# Changing an antibody Fv against a Chloroflexota calcium-binding protein

Target sequence: MKPIPEDKAREERIGEITADANDIEEIMMGWFAYLDDSIVFPFEAECIEQEQISPLRKGEKVTALELLSEEDSRNDFFVLIEWSGRKMGVPLAQLKPLKVSKETKQAIEDWQYWKARGYEF

Starting Fv: VH: EVQLVQSGAEVKKPGESLKISCKGSGYILNNEFIGWVRQMPGKGLEWMGMILPYLGMSRYSPSFQGQVTISADKSITTAYLQWSSLKASDTAMYYCARLAKFNKTGALDPWGQGTLVTVSS VL: DIVMTQTPLSSPVTLGQPASISCRSSQSIVPDSIINSLSWLQQRPGQPPRLLIYKISQRFSGVPDRFSGSGAGTDFTLKISRVEAEDVGVYYCMQRHGTKVTFGGGTKVEIK

Structure prediction before any mutation:
């Protein structure tokens, strides 16, 4: 998979998020701090990309309820959604937020950018 | 109201093990950074390290790496500071504190009441 | 690693007079940082520390307006406009960078 083009503003924010990090876990802690701080739940969202671990298809609409606590060592961020009366965890990166604050939108898009660039923890 | 309540004072001998606790009220611990601070008698504050229970990840100040263990139990909203073999030089007051979100204070608030650890023959 | 240098070490002050405490960081602190902040703590005798000022100049809830914080770059100041008896204690600056925290050495404020 080829990385998307560099976005200067997002790279500057990512630089701050990962500044002074000495290893993968500190990078992940920086991202958690930024995402948890910036995302206001609940929010409506639309699936924009299929993921192997998720049953959502592109175009499906959900309500994102909260950032999930994950014990799995996948090094990804999941959200609890409500979808057709059921609750499940899905990757944050597959969701486009709808009708959210600029801060929430920017944070989710910065994470999607990180994933699309092929950056790793 | 969010509070951190620490375990009671301890009187120990050199070589003994010890585990002290910091229990959060409400939902403070799982998505929050919880830090530990040492204050030796008559001295200033020293950062020991922190844990993010959400990711099960901890980090230590270089002076404390390998000297203590920081852990948490998400099911009872409790963080721990642990020594496998106490030294007389471990005599100090130990505080826990929440490292608050950046969109809030971004600082240490609230603080626990402190746990006095005395290690003497 | 970040070093926080705090002066003076001791500040004896006549009741009702001002006090000023300096903190210098080895790294610059950028305003509006999403992961970096500067704060001030107060520790009264026999008590745990408490937050006074966060994000350089913001007073924490319940902190009297005689406390003010200022600064930019590497140089920061805590001022107490009129020292009261309850202000006796040790004051610490604190820098956070992500998950890393560094304290200044502390300044003891006492009534002379």
């Amino acid at each position: 998979m080829k990385p998307i083009p560099e976005d200067k503003a997002r790279e500057e924010r990512i630089g701050e998020i990962t500044a002074d990090a000495n290893d993968i876990e500190e990078i992940m802690m920086g991202w958690f701090a930024y995402l948890d701080d910036s995302i206001v739940f609940p929010f409506e969202a639309e699936c924009i990309e299929q993921e192997q671990i998720s049953p959502l298809r592109k175009g499906e609409k959900v309500t994102a309820l909260e950032l999930l606590s994950e014990e799995d060592s996948r090094n990804d961020f999941f959200v609890l959604i409500e979808w057709s009366g059921r609750k499940m965890g899905v990757p944050l990166a597959q969701l486009k937020p709808l009708k959210v604050s600029k801060e929430t939108k920017q944070a989710i898009e910065d994470w999607q950018y990180w994933k699309a660039r092929g950056y790793e923890f | 109201e969010v509070q951190l309540v620490q375990s009671g004072a301890e009187v120990k001998k050199p070589g003994e093990s010890l585990k002290i606790s910091c229990k959060g009220s409400g939902y403070i611990l799982n998505n929050e950074f919880i830090g530990w601070v040492r204050q030796m008698p008559g001295k200033g504050l020293e950062w020991m390290g922190m844990i993010l229970p959400y990711l099960g990840m901890s980090r230590y100040s270089p002076s404390f790496q390998g000297q203590v263990t920081i852990s948490a139990d998400k099911s009872i909203t409790t963080a721990y500071l642990q020594w496998s073999s106490l030294k007389a030089s471990d005599t100090a007051m130990y505080y826990c504190a929440r490292l608050a979100k950046f969109n809030k204070t971004g600082a240490l608030d609230p603080w626990g009441q402190g746990t006095l650890v005395t290690v003497s023959s | 690693d970040i070093v926080m240098t705090q002066t003076p070490l001791s500040s004896p002050v006549t009741l009702g007079q001002p006090a000023s405490i300096s903190c210098r960081s080895s790294q610059s602190i950028v305003p509006d940082s999403i992961i970096n902040s500067l704060s001030w703590l107060q520790q009264r005798p026999g008590q745990p520390p408490r937050l006074l000022i966060y994000k350089i100049s913001q007073r924490f809830s319940g902190v009297p307006d005689r406390f003010s914080g200022s600064g930019a770059g590497t140089d920061f100041t805590l001022k107490i406009s009129r020292v009261e008896a309850e202000d006796v204690g040790v004051y610490y600056c604190m820098q956070r960078h992500g998950t890393k925290v560094t304290f200044g050495g502390g300044t003891k404020v006492e009534i002379k």

The target is a calcium-binding protein from Chloroflexota, possibly a single domain of it. At the site, helices present hydrophobic Ile17, Met28, Met29, Phe32, Ala33 and Tyr34 among acidic Glu16, Glu25, Glu26, Asp36 and Asp37. Loops add Asp20, Asp23, Leu68 and Ser69.

Binder residues carry H: (heavy) or L: (light), and target residues have no prefix. Numbering is sequential along each chain. Each step changes the parent, the best design so far. All structures and binding effects are computed rather than measured, so they may be mistaken.

## Step 1: H:M57L, H:F102V, L:S33N

H:Met57 lies against Glu25, Met28 and Met29, the H:Phe102 backbone hydrogen-bonds to Asp37, and L:Ser33 bonds to Glu16. What do leucine, valine and asparagine do here?

Prediction: The effect is negative, and the parent stays. With no reliable pose, the cause is unclear.

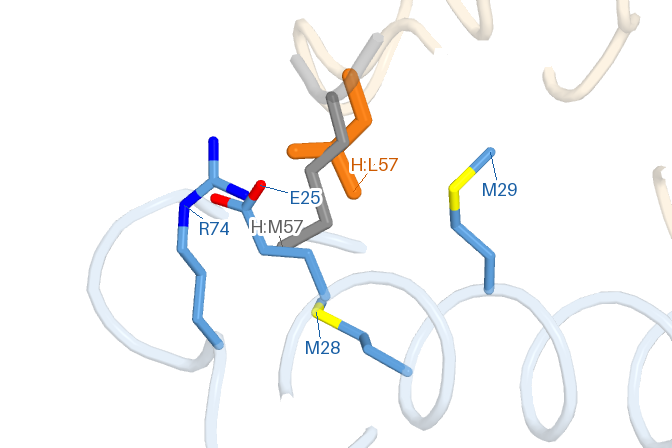
H:M57L, with the old side chain gray, the new one orange, and target Glu25, Met28, Met29 and Arg74 blue. These views use one predicted model apiece and draw its polar contacts as dashes; a bond that most other predictions lack is treated as absent in the text.

## Step 2: H:M57L, H:R59F, L:I35K

Near H:Met57, H:Arg59 forms salt bridges with Asp23, Glu25 and Glu26. L:Ile35 touches Glu16 and Ile17. What if one charge goes and another arrives?

Prediction: A strongly negative effect leaves the parent in place. The pose is uncertain, but lysine may sit poorly against hydrophobic Ile17.

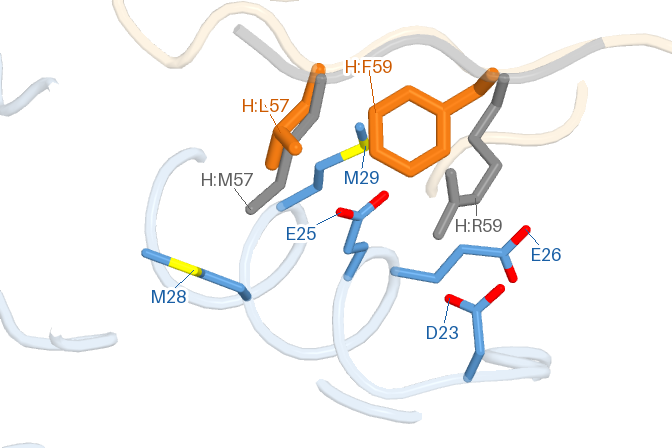
H:R59F and H:M57L, overlaid on the parent's pose, near Asp23, Glu25, Glu26 and Met29.

## Step 3: H:Y54Q, H:M57N

H:Tyr54 contacts Phe32, Leu68 and Ser69 and bonds to the Leu68 backbone. H:Met57 covers Met28 and Met29. How do two amides fare?

Prediction: Their effect is strongly negative, and both are dropped. No dependable pose emerges; polar amides may cover this hydrophobic surface poorly.

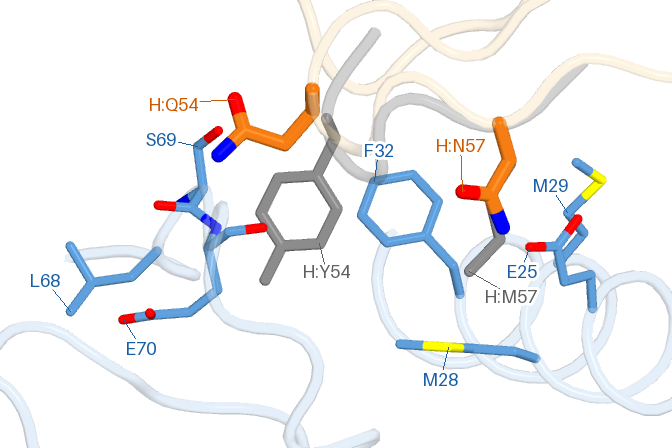
H:Y54Q and H:M57N, overlaid on the parent's pose, near Met28, Met29, Phe32 and Leu68.

## Step 4: H:Y54G, H:N103Q, L:I34P

H:Tyr54 rests on Phe32, H:Asn103 bonds to Asp37, and L:Ile34 touches Glu16, Ile17 and Tyr34. What follows from glycine, glutamine and proline?

Prediction: The effect is roughly neutral, so the parent remains. The pose shifts, leaving H:Gly54 and L:Pro34 little contact, while H:Gln103 bonds to the Asp36 and Ile39 backbones. New bonds to Ser69 from H:Asn30, H:Asn31 and the H:Leu55 backbone may offset the missing ring.

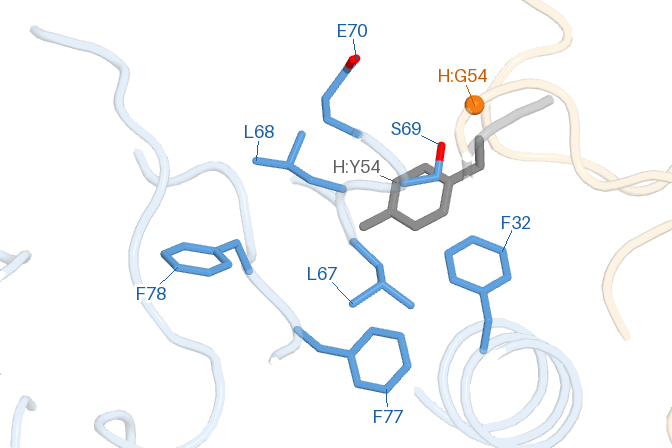
H:Y54G beside Phe32, Leu68, Ser69 and Phe77.

## Step 5: H:F33M, H:S58R, H:R59K

H:Phe33 sits on Ala33, H:Ser58 grazes Met29, and H:Arg59 pairs with three acids. What comes of removing a ring and adding positive charge?

Prediction: This set has a negative effect and is left behind. No trustworthy pose explains why, though extra charge near the acids is apparently not enough.

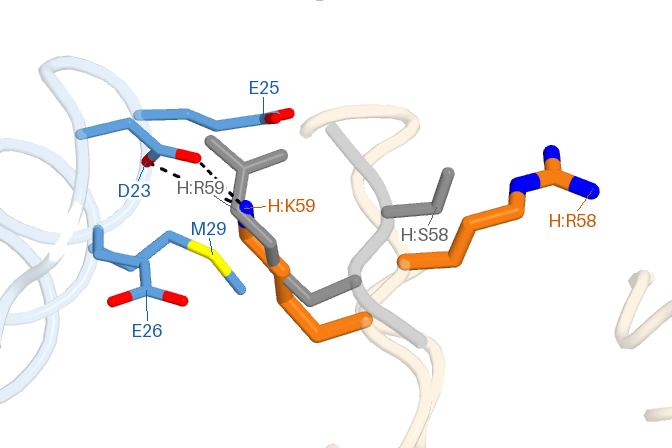
H:R59K and H:S58R near Asp23, Glu25, Glu26 and Met29.

## Step 6: H:Y54P, H:K101L

H:Tyr54 spans Phe32 and Leu68, and H:Lys101 forms a salt bridge with Asp36. How do proline and leucine compare?

Prediction: The parent stays, as the effect is strongly negative. The pose is unresolved, but leucine cannot form that salt bridge, and proline may distort CDR-H2.

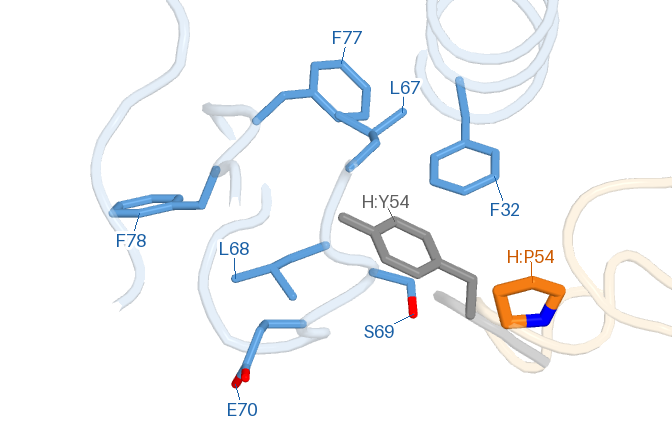
H:Y54P beside Phe32, Leu68, Ser69 and Phe77.

## Step 7: H:S58I, H:R59F

H:Ser58 hardly reaches Met29, while H:Arg59 lies along it and engages the acids. What if both become hydrophobic?

Prediction: The effect is about neutral, and the parent is kept. In a shifted pose, H:Phe59 rests on Glu25, Met28 and Met29, and H:Ile58 makes no lasting contact. This packing, plus a bond from H:Tyr54 to Glu66, may compensate for the lost salt bridges.

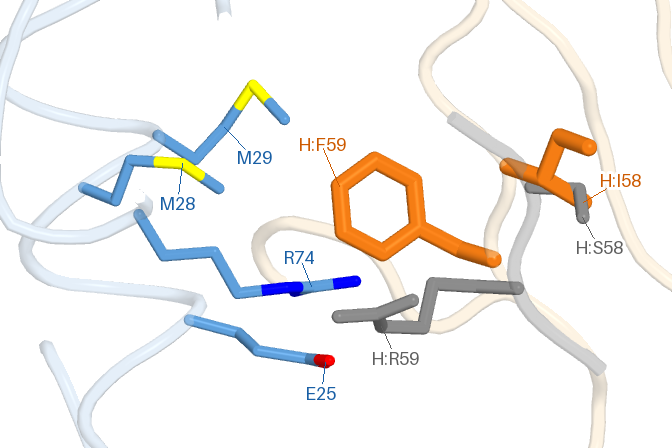
H:R59F and H:S58I near Glu25, Met28 and Met29, with the parent overlaid on the new pose.

## Step 8: H:L52G, H:N103Q

H:Leu52 presses on Phe32, and H:Asn103 bonds to Asp37. What happens when one side chain disappears and the other lengthens?

Prediction: The pair has a strongly negative effect and is discarded. No pose is reliable. Since glutamine appeared in neutral step 4, losing leucine's cover of Phe32 is the likelier cause.

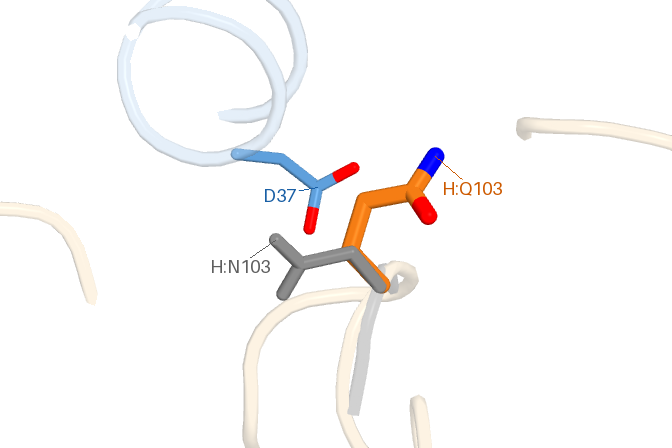
H:N103Q, overlaid on the parent's pose, beside Asp37.

## Step 9: H:N103K, L:I35F

H:Asn103 meets Asp37, and L:Ile35 meets Glu16 and Ile17. What do a lysine and an aromatic ring bring?

Prediction: The effect is strongly positive, and this variant becomes the parent. H:Lys103 keeps the Asp37 bonds, while L:Phe35 extends its packing to Arg13 and Tyr34. L:His97 replaces L:Ser33 in bonding to Glu16, and H:Arg59 loses two salt bridges. Broader hydrophobic cover and added charge near acids could both contribute.

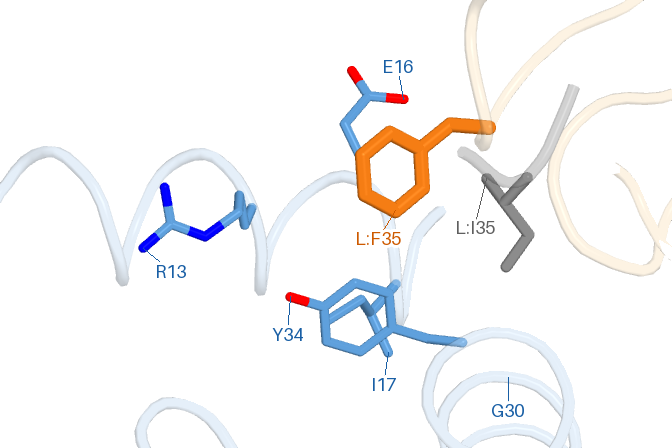
L:I35F among Arg13, Glu16, Ile17 and Tyr34.

## Step 10: H:M57F, L:G98L

H:Met57 contacts Glu25, Met28 and Met29, whereas L:Gly98 has no stable partner. What does more hydrophobic bulk do?

Prediction: A positive effect carries both changes forward. H:Phe57 covers the same three residues, and L:Leu98 reaches Ile17, Ala33 and Tyr34. Either may help by burying more of the helical surface.

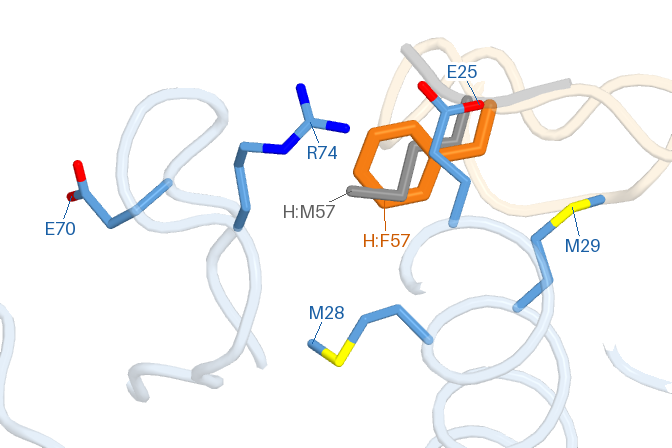
H:M57F against Glu25, Met28 and Met29.

## Step 11: H:Y54R, H:R59Y, L:N36D

H:Tyr54 touches Phe32 and bonds to the backbone from Leu67 to Ser69. H:Arg59 now bonds to the Asp20 backbone, and L:Asn36 skims Glu16. How does rearranging charge play out?

Prediction: Its effect is strongly negative; the parent stands. H:Arg54 pairs with Asp36 and H:Tyr59 bonds to Glu26, but L:Asp36 sits near Glu16. Repulsion there, and lost packing by H:Phe33 and H:Met50, may outweigh the gains.

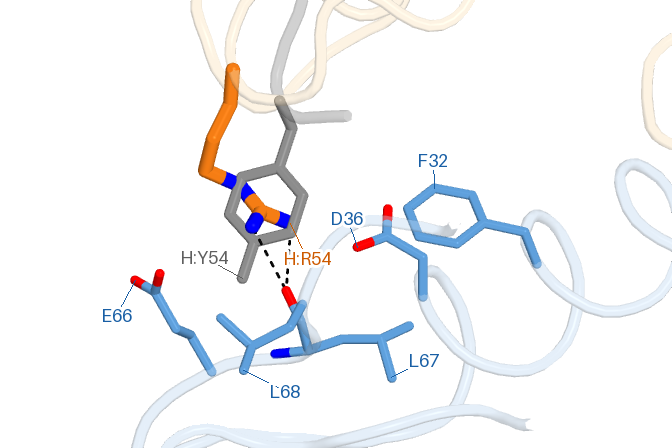
H:Y54R near Phe32, Asp36 and Leu67, with the parent overlaid on the new pose.

## Step 12: H:L55F, H:S58T

H:Leu55 only brushes Met28, Phe32 and Phe77, as H:Ser58 does Glu25, Glu26 and Met29. What if both grow?

Prediction: With an essentially neutral effect, the parent stays. H:Phe55 contacts Phe32, Leu68, Ser69 and Phe77, and H:Thr58 bonds to Glu25. However, H:Tyr54 loses Phe32 and its bonds to Leu68 and Ser69, so gains and losses may cancel.

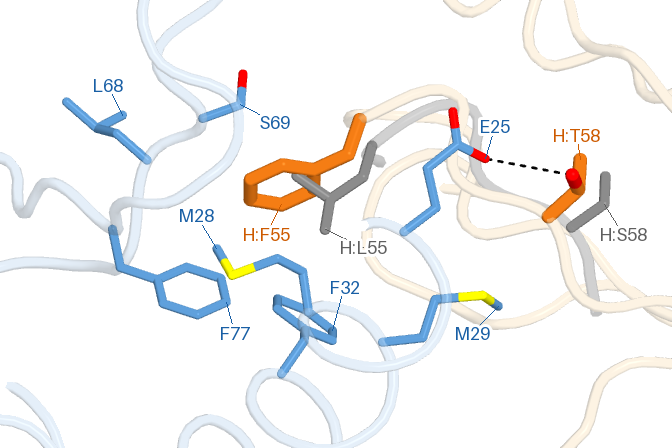
H:L55F and H:S58T near Glu25, Phe32, Leu68 and Phe77.

## Step 13: H:L52N, H:R59Y

H:Leu52 covers Phe32, and H:Arg59 lies against Glu26 and Met29. How do asparagine and tyrosine fare?

Prediction: Neither is kept, because the effect is strongly negative. The pose is uncertain. As in step 8, removing a hydrophobic partner of Phe32 may matter, though H:R59Y also appeared in the step 11 loss.

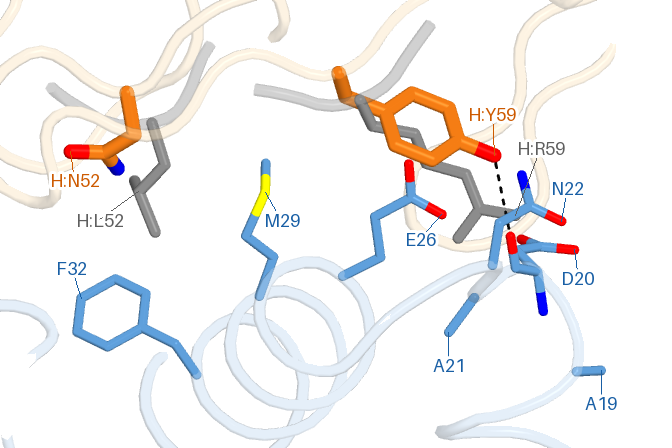
H:R59Y and H:L52N near Asp20, Glu26, Met29 and Phe32.

## Step 14: H:L55Q, H:K103Y

H:Leu55 sits loosely by Met28, Phe32 and Phe77, and the H:Lys103 backbone bonds to Asp37. What do glutamine and tyrosine do?

Prediction: They have a strongly negative effect, and the parent remains. H:Gln55 bonds to the Ser69 backbone, while H:Tyr54 loses Phe32 and Leu68. H:Tyr103 touches Asp37 without the bond or the charge. Either disturbance could be responsible.

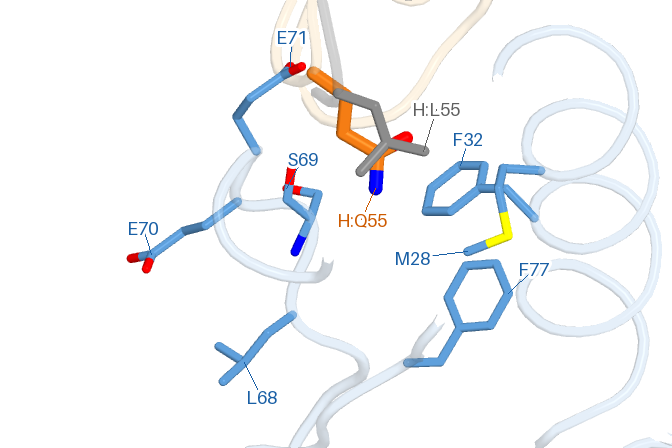
H:L55Q near Met28, Phe32, Ser69 and Phe77.

## Step 15: H:L55K, H:R59V, H:F102N

H:Leu55 borders Met28, H:Arg59 bonds to the Asp20 backbone, and H:Phe102 rests on Asp37. What follows when charge moves along CDR-H2 and the ring goes?

Prediction: The set is dropped for its strongly negative effect. H:Lys55 bonds to the Ser69 and Glu70 backbones, H:Val59 touches Glu26 and Met29, and H:Asn102 keeps only the backbone bond to Asp37. Lost packing of H:Met50 on Met29 and H:Tyr54 on Phe32 may contribute.

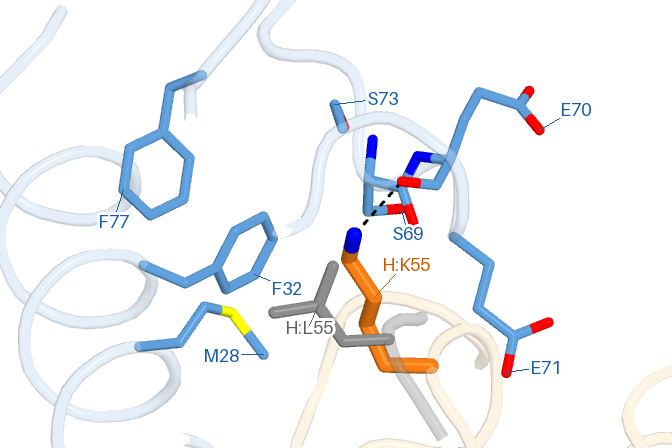
H:L55K near Met28, Phe32, Ser69 and Glu70.

## Step 16: H:L55F, L:Q58N, L:H97D

H:Leu55 makes only light contact, L:Gln58 has no steady partner, and L:His97 bonds to Glu16. What do a ring, a shorter amide and an acid bring?

Prediction: Together their effect is positive, giving a new parent. The pose shifts, H:Phe55 settles against Met28, Arg74 and Phe77, H:Tyr54 gains Phe77, and H:Arg59 regains Asp23. These gains may outweigh placing L:Asp97 near like-charged Asp20. H:L55F also appeared in neutral step 12, so context seems to matter.

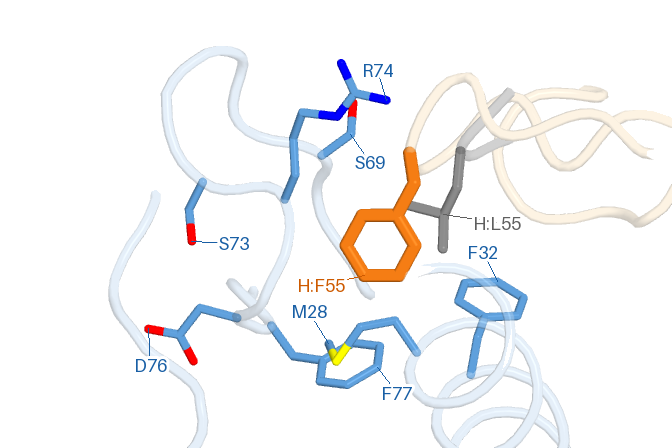
H:L55F among Met28, Arg74 and Phe77.

## Step 17: H:Y54G, L:D97T

H:Tyr54 now contacts Phe32, Leu67, Leu68, Ser69 and Phe77, and L:Asp97 lies near Asp20. What if both ring and acid go?

Prediction: The net effect is about neutral, and the parent is retained. H:Gly54 scarcely meets the target, and L:Thr97 has no stable contact. As in step 4, H:Asn30 and H:Asn31 bond to Ser69, which, with less repulsion, may balance the lost ring.

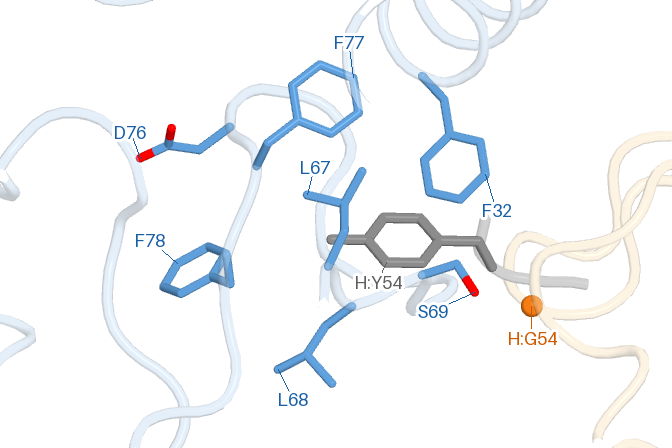
H:Y54G beside Phe32, Leu67, Leu68, Ser69 and Phe77.

## The resulting design

The best design comes from step 16 and carries H:L55F, H:M57F, H:N103K, L:I35F, L:Q58N, L:H97D and L:G98L. Relative to the start, their predicted effect is strongly positive, and the interface is modelled with confidence.

Final Fv: VH: EVQLVQSGAEVKKPGESLKISCKGSGYILNNEFIGWVRQMPGKGLEWMGMILPYFGFSRYSPSFQGQVTISADKSITTAYLQWSSLKASDTAMYYCARLAKFKKTGALDPWGQGTLVTVSS VL: DIVMTQTPLSSPVTLGQPASISCRSSQSIVPDSIFNSLSWLQQRPGQPPRLLIYKISNRFSGVPDRFSGSGAGTDFTLKISRVEAEDVGVYYCMQRDLTKVTFGGGTKVEIK

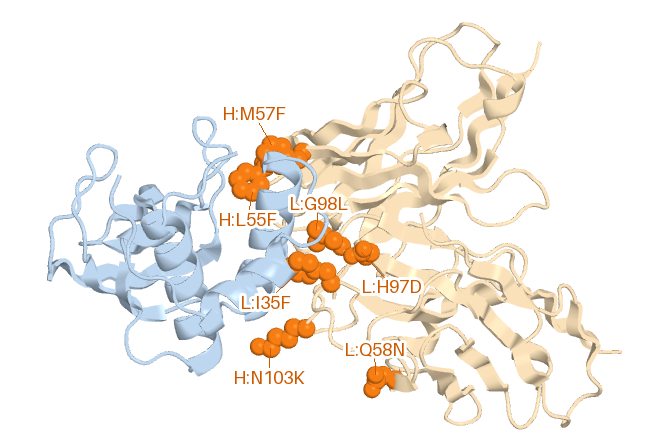
The final complex, with the target pale blue, the binder pale orange and side chains that differ from the start as orange spheres.

## What this target wants

The predictions favor broad hydrophobic cover of the helices. H:Phe33, H:Met50 and H:Leu52 gather around Met29 and Phe32. Aromatic H:Phe55 and H:Phe57 extend that cover toward Arg74 and Phe77, while L:Phe35 and L:Leu98 occupy the surface around Gly30. These additions arrived in groups, so none earns sole credit.

Around this core, the models favor positive side chains: H:Arg59 for Asp23, Glu25 and Glu26, H:Lys101 for Asp36, and H:Lys103 for Glu103. The CDR-H3 backbone holds Asp37. H:Tyr54 and H:Arg59 make many contacts, yet glycine and phenylalanine, respectively, can replace them at little predicted cost when other contacts form.

The predictions argue against combinations that shrink H:Leu52 or make it polar, put polar or charged residues at H:55, H:57 or L:35, or place an acid at L:36 beside Glu16. Variants that gain hydrogen bonds while giving up packing on Met29 or Phe32 are predicted at best to break even.